# Interface edits in a minibinder against an ArnR1-like protein

The target was an ArnR1-like winged helix-turn-helix domain-containing protein from Nitrososphaerota, possibly represented here by a single domain. Its site was largely helical, with hydrophobic side chains lying among polar and basic ones.

Target sequence: MSSYYEPRTERHRSKVDIVYDILASAMGGGAKKTHILYKANISSTQVESYFSALLAHNLLEKAQDFEGNNVYRTTGKGMQFIECCEQMRSLIGLVMNNRRIDPISDFYAFDRR

Starting minibinder, 82 residues: MEEEEEEEEFEDEDLYEVYIAFRDFLYEHAGDNPDFQLVWKFFEYIMDILLGADDEDLKEEIIEIVERMKEVVDEIAAQEAA

A model of the two together, with the target as the first chain:
């Protein structure tokens, strides 16, 4: 009984949503890793694997802010991904309104699990 | 029992097949429809992330997103045909 599976219905962020949140947190002049971790609501363990992938694929880059602090900054490629995600979210919302389906849950259904 | 480097090879071939099938699917449904061009652009970014991922779970999640995107495309096509 104690191992009763917690279904479900939970709207855990997909990994793509986590990538989006990291990149959004680091837009503009960038942000310190700890700030990104806080804003994107990810653990320090999760942040290492995501940052490694995002740096390797040039969605995120290391930089310095105007004060010389080390920051991470969303690249142009990363900003294009953010824009694409936002356009897809808008498209899905538009399509699901015509179907009278709950718009909030539709994107999470894509990104769940 | 077979040696299993096929996880690597199997995953790569599965993802490549998903890419080609989805491209062909969009071609059959999309002339120059901007909505389908947006779906294709989003798919290309997902595949770019996937090609860099060491994480098997991320690859599976991308495949599920592609399958959901096919449903969105089918819905758009159905609305245009109506």
């Amino acid at each position: 009984m104690s191992s009763y599976y917690e279904p479900r219905t939970e709207r855990h962020r997909s990994k793509v949503d986590i990538v989006y949140d990291i990149l959004a947190s680091a837009m503009g002049g960038g942000a310190k890793k700890t700030h990104i971790l806080y804003k994107a609501n990810i653990s320090s363990t999760q942040v290492e694997s995501y940052f490694s992938a995002l740096l390797a694929h040039n969605l995120l880059e290391k930089a310095q802010d105007f004060e010389g602090n080390n920051v991470y900054r969303t690249t142009g490629k990363g900003m294009q991904f953010i824009e694409c995600c936002e356009q897809m979210r808008s498209l899905i919302g538009l399509v699901m309104n015509n179907r009278r389906i709950d718009p909030i849950s539709d994107f999470y259904a894509f990104d769940r699990r | 029992m077979e040696e299993e480097e096929e996880e690597e090879e199997f995953e790569d071939e599965d993802l490549y097949e998903v890419y080609i099938a989805f491209r062909d699917f969009l071609y059959e449904h999309a002339g120059d429809n901007p909505d389908f061009q947006l779906v294709w652009k989003f798919f290309e970014y997902i595949m770019d992330i996937l090609l860099g991922a060491d994480d098997e779970d991320l690859k599976e999640e991308i495949i599920e997103i592609v399958e959901r995107m096919k449903e969105v495309v089918d819905e758009i096509a159905a609305q245009e045909a109506a």

Every structure and effect on binding described here was computed, and none was measured. Each variant was made from the best design so far, the incumbent, and compared with it. All edits were in the binder, which faced the target mainly through helices 2 and 3.

## The two contact helices

The first variant combined p.Gly52Leu, at the end of helix 2, with p.Glu61Arg in helix 3. Gly52 had grazed target His57, while Glu61 had lain against target Ser14 and Lys15, hydrogen-bonding to the latter's backbone. The model suggested that the pair severely hindered recognition. No reliable pose emerged. Reversed charge beside a lysine and added bulk at position 52 were both plausible causes.

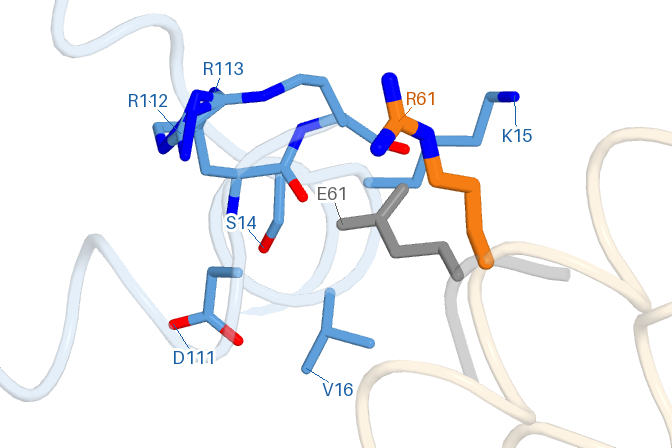
Binder edit p.Glu61Arg, laid onto the earlier pose, with the old side chain gray, the new one orange and target residues, including Ser14, Lys15 and Val16, blue. Only one of the repeated predictions is pictured each time, with dashes for its possible hydrogen bonds; only those that persist from model to model count as bonds in the text.

Next came p.Tyr45Phe and p.Gln79Ile. In helix 2, Tyr45 had contacted target Lys77, Gln80, Phe81 and Cys84, with a hydrogen bond to Gln80; in helix 3, Gln79 had brushed target Val95 and Asn98. Predicted binding went down. Both edits removed polar groups, but the complex was too uncertain to implicate either.

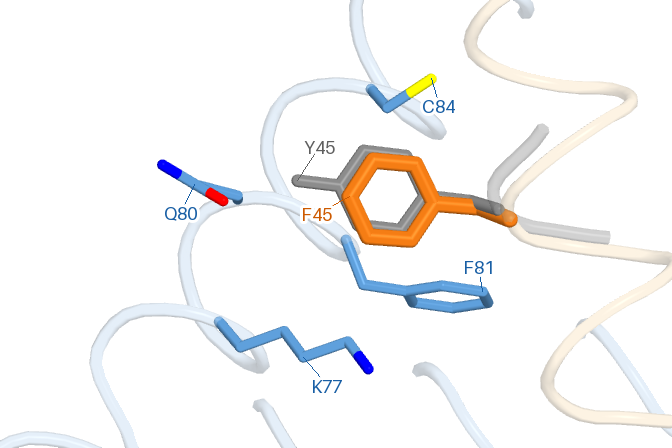
Edit p.Tyr45Phe beside target Lys77, Gln80, Phe81 and Cys84.

The edit p.Asp35Glu lengthened a helix 2 side chain that had rested on target Leu91. Set against the incumbent, the variant was inferior in predicted binding and could not be placed reliably. Since charge was conserved, side-chain length or shape probably mattered.

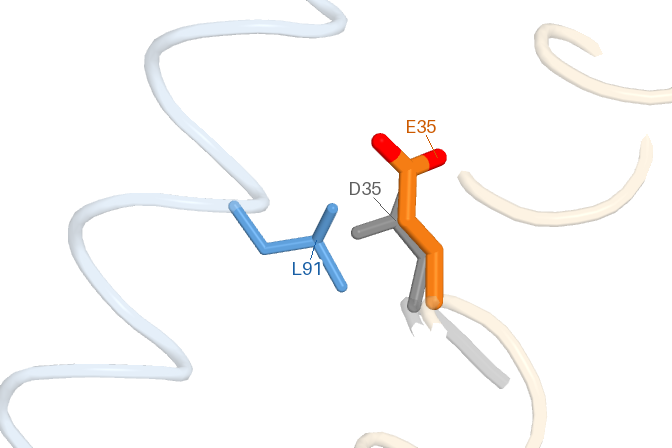
Edit p.Asp35Glu beside target Leu91.

Another variant paired p.Asp35Met, again facing target Leu91, with p.Val72Trp in helix 3, where valine had touched target Met96. There was reason to expect much weaker binding. The pose was unresolved. Tryptophan may have been too large, although replacing Asp35 had already proved costly alone.

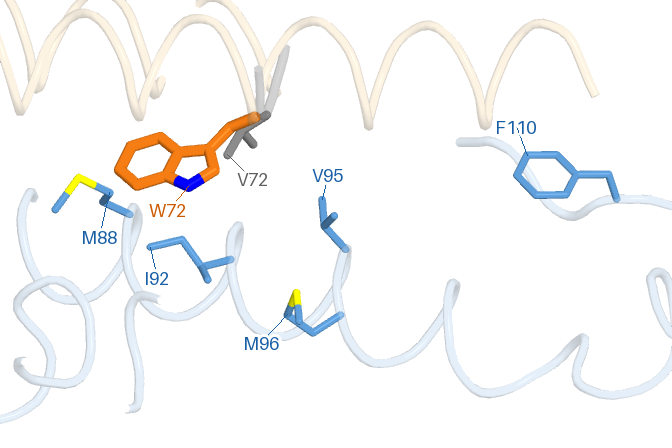
Edit p.Val72Trp near target Met88, Ile92, Val95 and Met96.

The edits p.Gly52Ala and p.Ala53Leu replaced the glycine skimming target His57 and a loop alanine without a steady partner. Engineered into the incumbent, they tightened modelled binding and were kept. Binder Ala52 met target Ala53 and His57, and binder Leu53 reached target Lys15 and Tyr50. Alanine may have steadied the helix end while leucine buried more nonpolar surface, but their contributions were not separated.

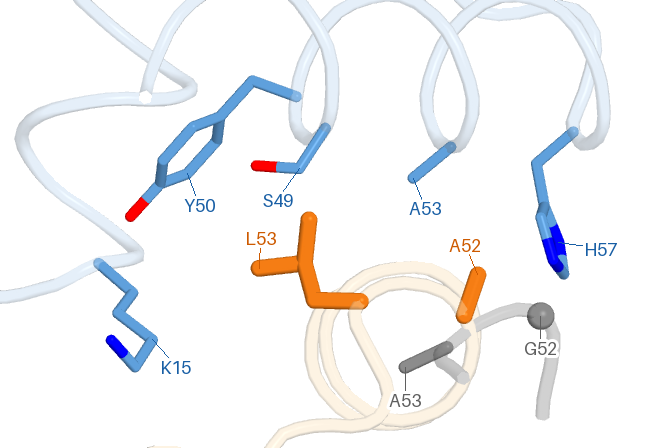
Binder edits p.Gly52Ala and p.Ala53Leu near target Lys15, Tyr50, Ala53 and His57.

The edit p.Tyr45Phe was then tried with p.Val72Leu. Tyr45 still hydrogen-bonded to target Gln80, and Val72 now touched target Leu91. Binding rose, per the model, and both edits were carried forward. Phe45 retained the ring's contacts without the hydrogen bond, Leu72 reached target Ile92, Val95 and Met96, and binder Gln79 gained a hydrogen bond to the backbone of target Val95. The hydroxyl thus seemed dispensable, casting suspicion on the earlier p.Gln79Ile, and leucine appeared to suit the hydrophobic patch.

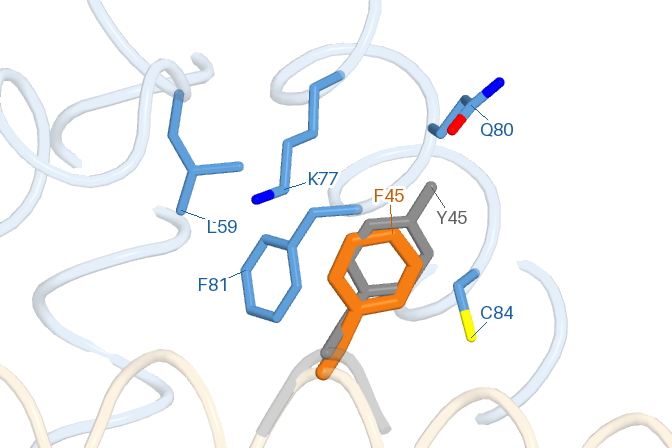
Edit p.Tyr45Phe among target Leu59, Lys77, Gln80, Phe81 and Cys84.

## The interface rim and beyond

The pair p.Lys41Ile and p.Gln79Leu altered a helix 2 lysine lying against target Cys84 and the glutamine bonded to the backbone of target Val95. Modelling suggested poorer recognition. Ile41 scarcely reached target Cys84, Leu79 contacted target Val95 and Asn98, and binder Phe42 and Leu72 lost target Phe107 and Met96, respectively. Leucine's inability to supply glutamine's hydrogen bond may have contributed.

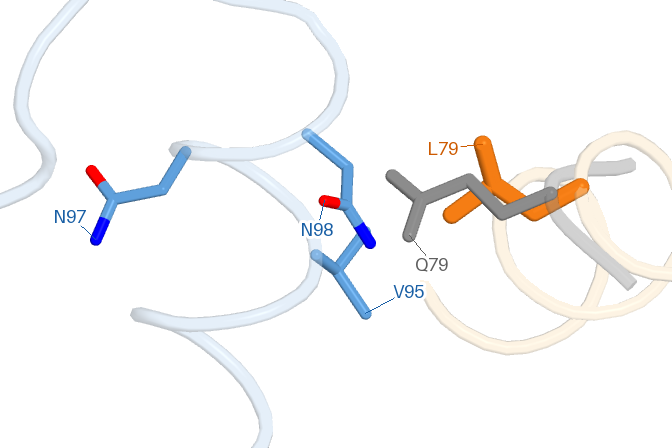
Edit p.Gln79Leu beside target Val95, Asn97 and Asn98.

The edit p.Glu6Pro changed a loop residue with no stable target contact. Computed binding stayed about level, and the incumbent remained. Proline made no steady contact either, as might be expected away from the interface.

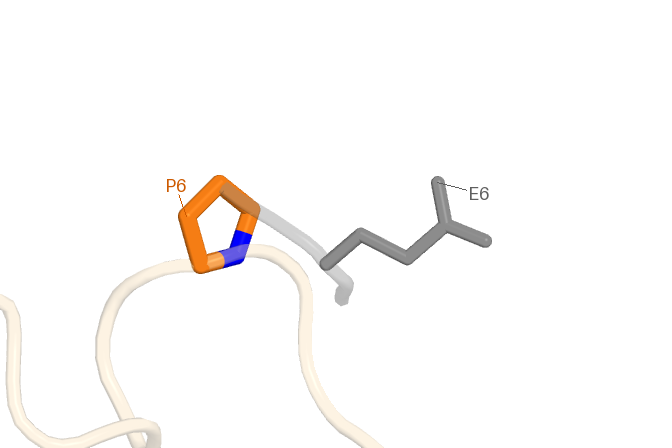
Edit p.Glu6Pro, with the old binder laid onto the new pose and no target residue near enough to draw.

The next variant carried p.Asp48Gly and p.Arg68Ile. In helix 2, Asp48 had formed a hydrogen bond to target His57 and a salt bridge to target Lys77; in helix 3, Arg68 had leaned on target Phe110. Compared with the incumbent, its predicted binding was essentially indistinguishable, and it was not adopted. Gly48 bonded to target His57 through its backbone, Ile68 met target Ile104 and Phe107, and binder Phe42 lost Phe107. New nonpolar contacts may have offset the missing salt bridge.

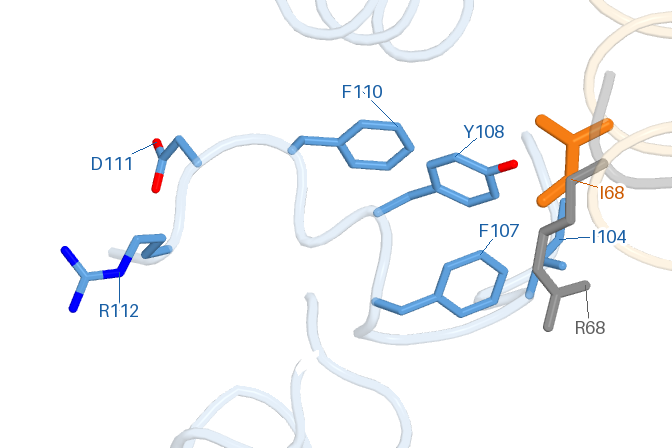
Edit p.Arg68Ile near target Ile104, Phe107 and Phe110.

## Along the helical face

The edits p.Ala52Gln and p.Ile76Asn replaced the alanine beside target His57 and a helix 3 isoleucine against target Leu91 and Val95. Much weaker binding was to be expected. No dependable pose was found. Glutamine may have crowded the helix end, and asparagine was probably a poor match for two aliphatic partners.

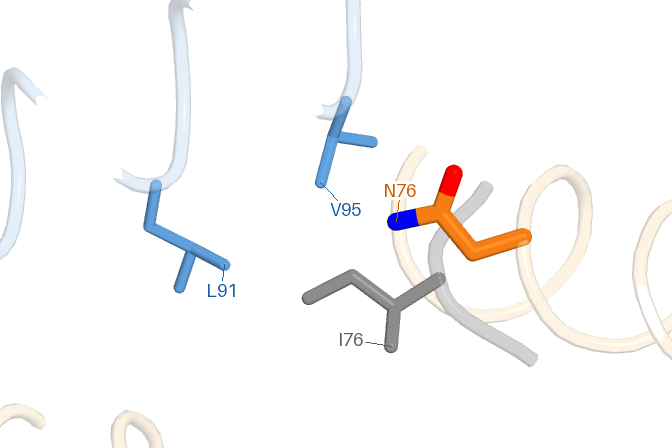
Edit p.Ile76Asn, laid onto the earlier pose, beside target Leu91 and Val95.

The pair p.Ile46Ala and p.Leu58Ile changed a helix 2 residue touching target Val16 and a helix 3 residue lacking steady target contact. Built into the incumbent, they tightened predicted binding and were retained. Ala46 only grazed target Val16, while Ile58 engaged target Lys15. Binder Met69 gained target Met88 and binder Gln79 hydrogen-bonded to target Asn98, although binder Phe42 and Leu72 lost target Phe107 and Met96. The helices may have settled more favorably, but neither edit could be credited alone.

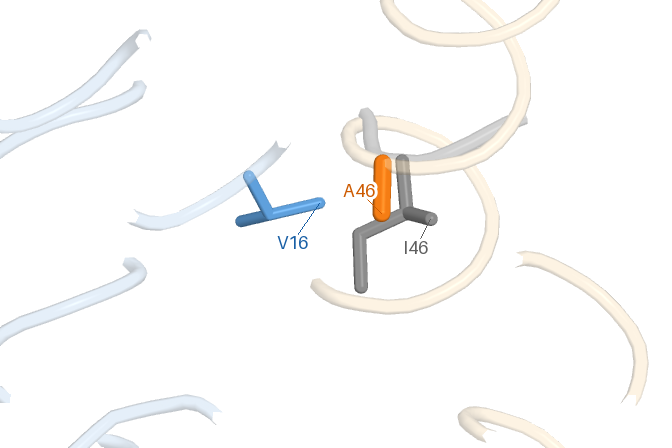
Edit p.Ile46Ala beside target Val16.

The edits p.Lys41Met and p.Ala52Lys were tried at positions contacting target Cys84 and target Ala53, respectively. Binding dropped steeply in the model, leaving no trustworthy pose. As with leucine and glutamine, a long side chain may not have fitted at position 52, though each had come with another edit.

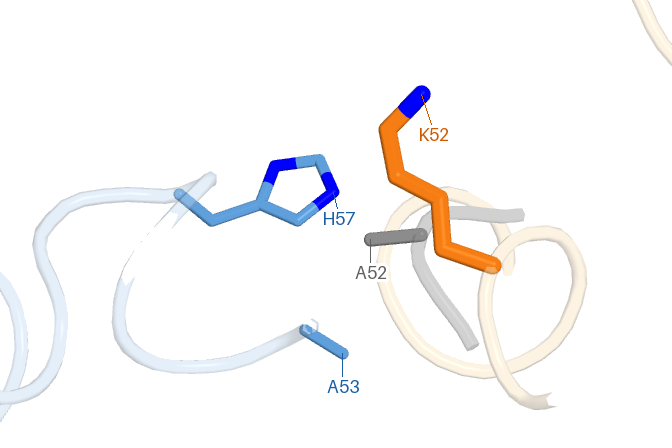
Edit p.Ala52Lys beside target Ala53 and His57.

## Charged contacts and their neighbors

The pair p.Glu61Lys and p.Gln79Lys replaced two hydrogen-bonding residues. Glu61 had engaged the backbone of target Lys15, and Gln79 had engaged target Asn98 and the Val95 backbone. The model indicated greatly hindered recognition, and the binder's placement was uncertain. Lost hydrogen bonds and repulsion near target Lys15 were likely contributors.

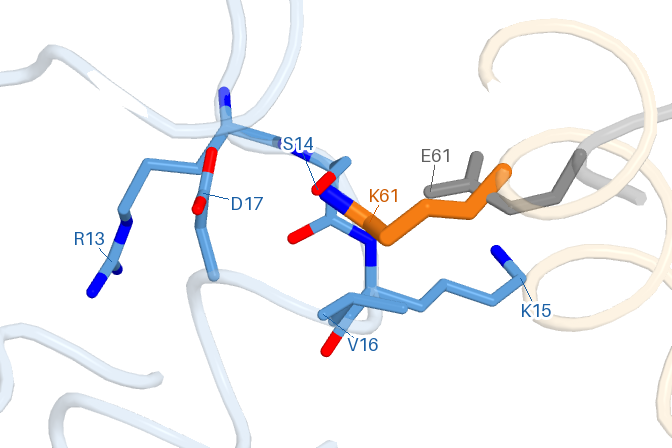
Edit p.Glu61Lys, laid onto the earlier pose, near target Arg13, Ser14, Lys15 and Val16.

Next, p.Phe42Tyr accompanied p.Glu61Leu. In helix 2, Phe42 had nestled among target Val16, Cys84, Met88 and Phe110, while Glu61 adjoined target Ser14 and Lys15. Predicted binding went down sharply, with no reliable pose. A hydroxyl may have been unwelcome in those nonpolar surroundings, and leucine could not reproduce glutamate's hydrogen bonding.

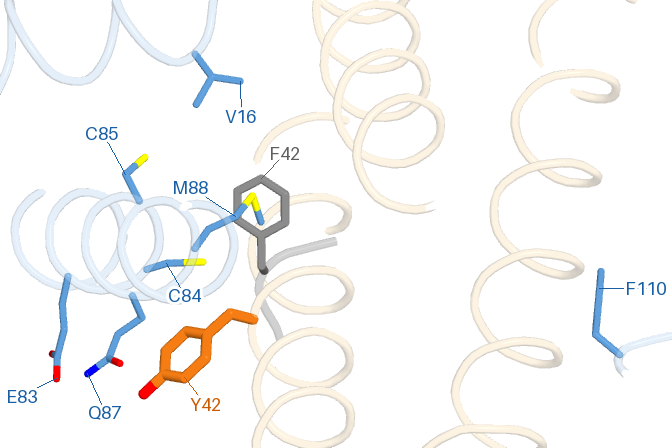
Edit p.Phe42Tyr among target Val16, Cys84, Met88 and Phe110.

The edit p.Asp48Glu extended an aspartate that by now only brushed target His57. Set against the incumbent, this variant was superior in computed binding and replaced it. Glu48 lay against target His57, hydrogen-bonded to it and formed a salt bridge with target Lys77. Binder Glu61 also gained a salt bridge to target Lys15. The extra methylene probably let the carboxylate at position 48 reach both its partners.

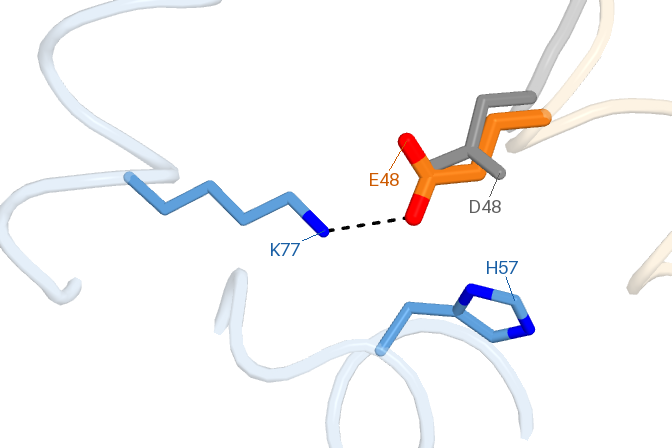
Edit p.Asp48Glu beside target His57 and Lys77.

## Nonpolar contacts

The edits p.Leu53Tyr and p.Ile65Val changed the loop leucine against target Lys15 and Tyr50 and a helix 3 isoleucine against target Tyr4. There was reason to expect far weaker binding. The complex could not be modelled with confidence, so crowding by tyrosine and lost reach with valine remained conjectures.

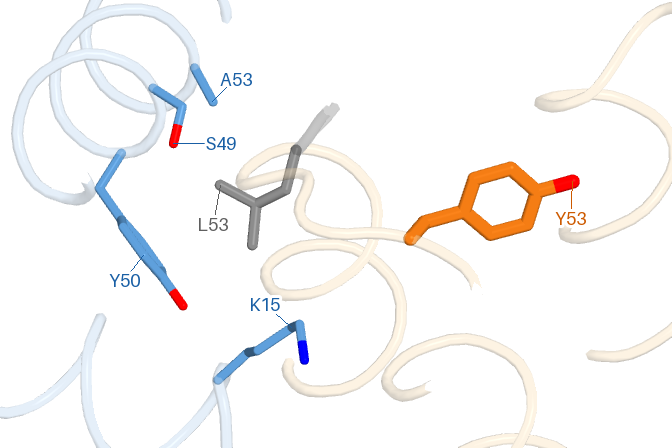
Edit p.Leu53Tyr, laid onto the earlier pose, near target Lys15, Ser49, Tyr50 and Ala53.

Another variant combined p.Phe45Leu and p.Leu72Tyr. Phe45 had spanned target Lys77, Gln80, Phe81 and Cys84, and Leu72 had met target Ile92 and Val95. Introduced into the incumbent, the edits greatly loosened modelled binding. Of those target partners, Leu45 kept Lys77 and Phe81, and Tyr72 kept Ile92. Binder Ile49 traded target Phe81 for Leu54 and His57, while binder Leu38 and Glu75 lost packing against target Leu91 and Arg99. Shrinking one side chain and enlarging the other apparently disturbed the fit of both helices.

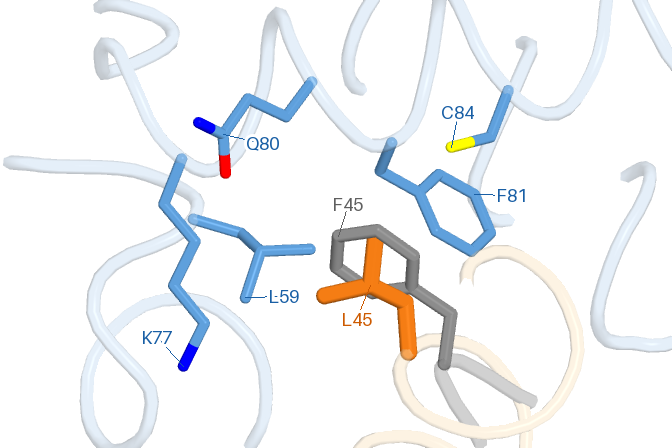
Edit p.Phe45Leu among target Leu59, Lys77, Gln80, Phe81 and Cys84.

The edit p.Lys41Gln was tried alone, where lysine had rested against target Cys84. Binding held roughly steady, per the model, and the edit was not kept. Gln41 made only glancing contact with that cysteine, and binder Asp57 gained a salt bridge to target Lys15. The lysine appeared nonessential, suggesting that the earlier losses involving position 41 may have owed more to the accompanying edits.

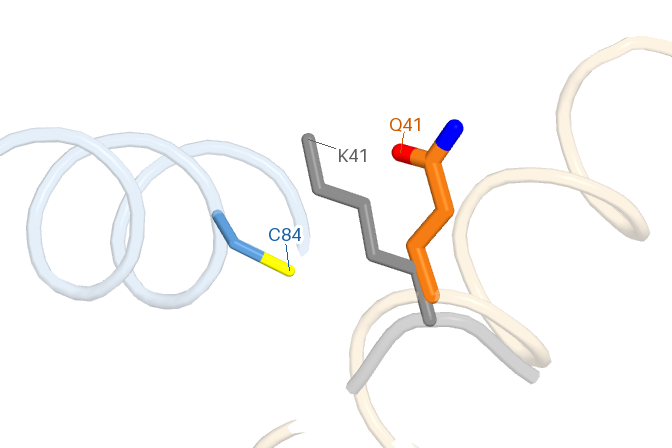
Edit p.Lys41Gln beside target Cys84.

The pair p.Phe42Ile and p.Ile58Val replaced the ring contacting target Val16, Cys84, Cys85 and Met88 and the isoleucine beside target Lys15. Against the incumbent, predicted binding was far inferior. The pose shifted: Ile42 lost target Val16, although Val58 kept target Lys15. Binder Leu38 and Met69 lost target Leu91 and Met88, and binder Ile49 exchanged target Phe81 for Leu54. The phenyl ring may have held the binder in register, though its role was not isolated.

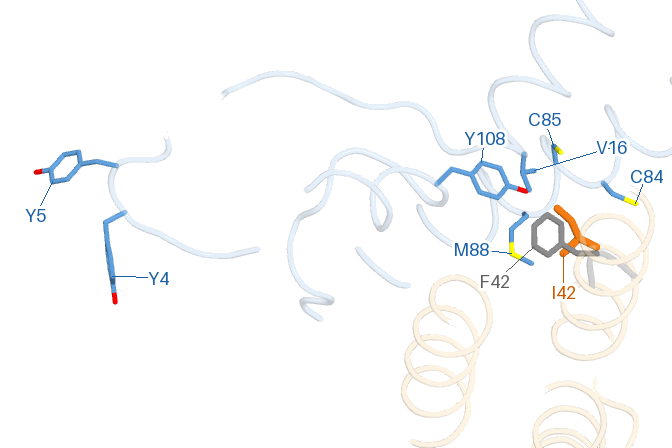
Edit p.Phe42Ile near target Val16, Cys84, Cys85 and Met88.

## The whole interface

The best design carried p.Tyr45Phe, p.Ile46Ala, p.Asp48Glu, p.Gly52Ala, p.Ala53Leu, p.Leu58Ile and p.Val72Leu. Its interface was confidently modelled, and its predicted binding was far better than that of the start.

Final sequence: MEEEEEEEEFEDEDLYEVYIAFRDFLYEHAGDNPDFQLVWKFFEFAMEILLALDDEDIKEEIIEIVERMKELVDEIAAQEAA

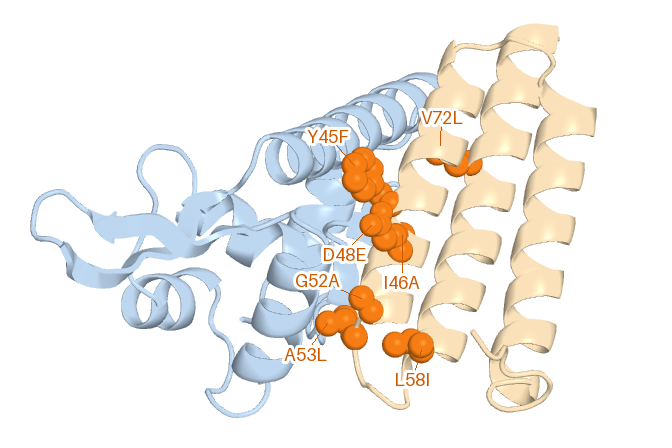
The final complex, with the target pale blue, the binder pale orange and side chains that differ from the start as orange spheres.

The predictions favored a closely fitted hydrophobic center. Phenylalanines at binder positions 42 and 45 covered target Val16, Phe81, Cys84 and Met88, while aliphatic binder Leu38, Leu72 and Ile76 met target Leu91, Ile92 and Val95. Small alanines at binder positions 46 and 52 were favored in combination with binder Leu53 and Ile58 beside target Lys15.

Around that center, the predictions favored polar side chains of suitable reach: Glu48 for target His57 and Lys77, Glu61 for target Lys15 and the adjoining backbone, Gln79 for target Asn98 and the Val95 backbone, and aspartate over glutamate at binder position 35. They disfavored variants with long side chains at 52, aromatics at 53 or 72, a polar residue at 76, tyrosine or isoleucine at 42, leucine at 45, or replacements of Glu61 or Gln79. Only the preferences at 35 and 48 rested on single edits, and the others were inferred from pairs.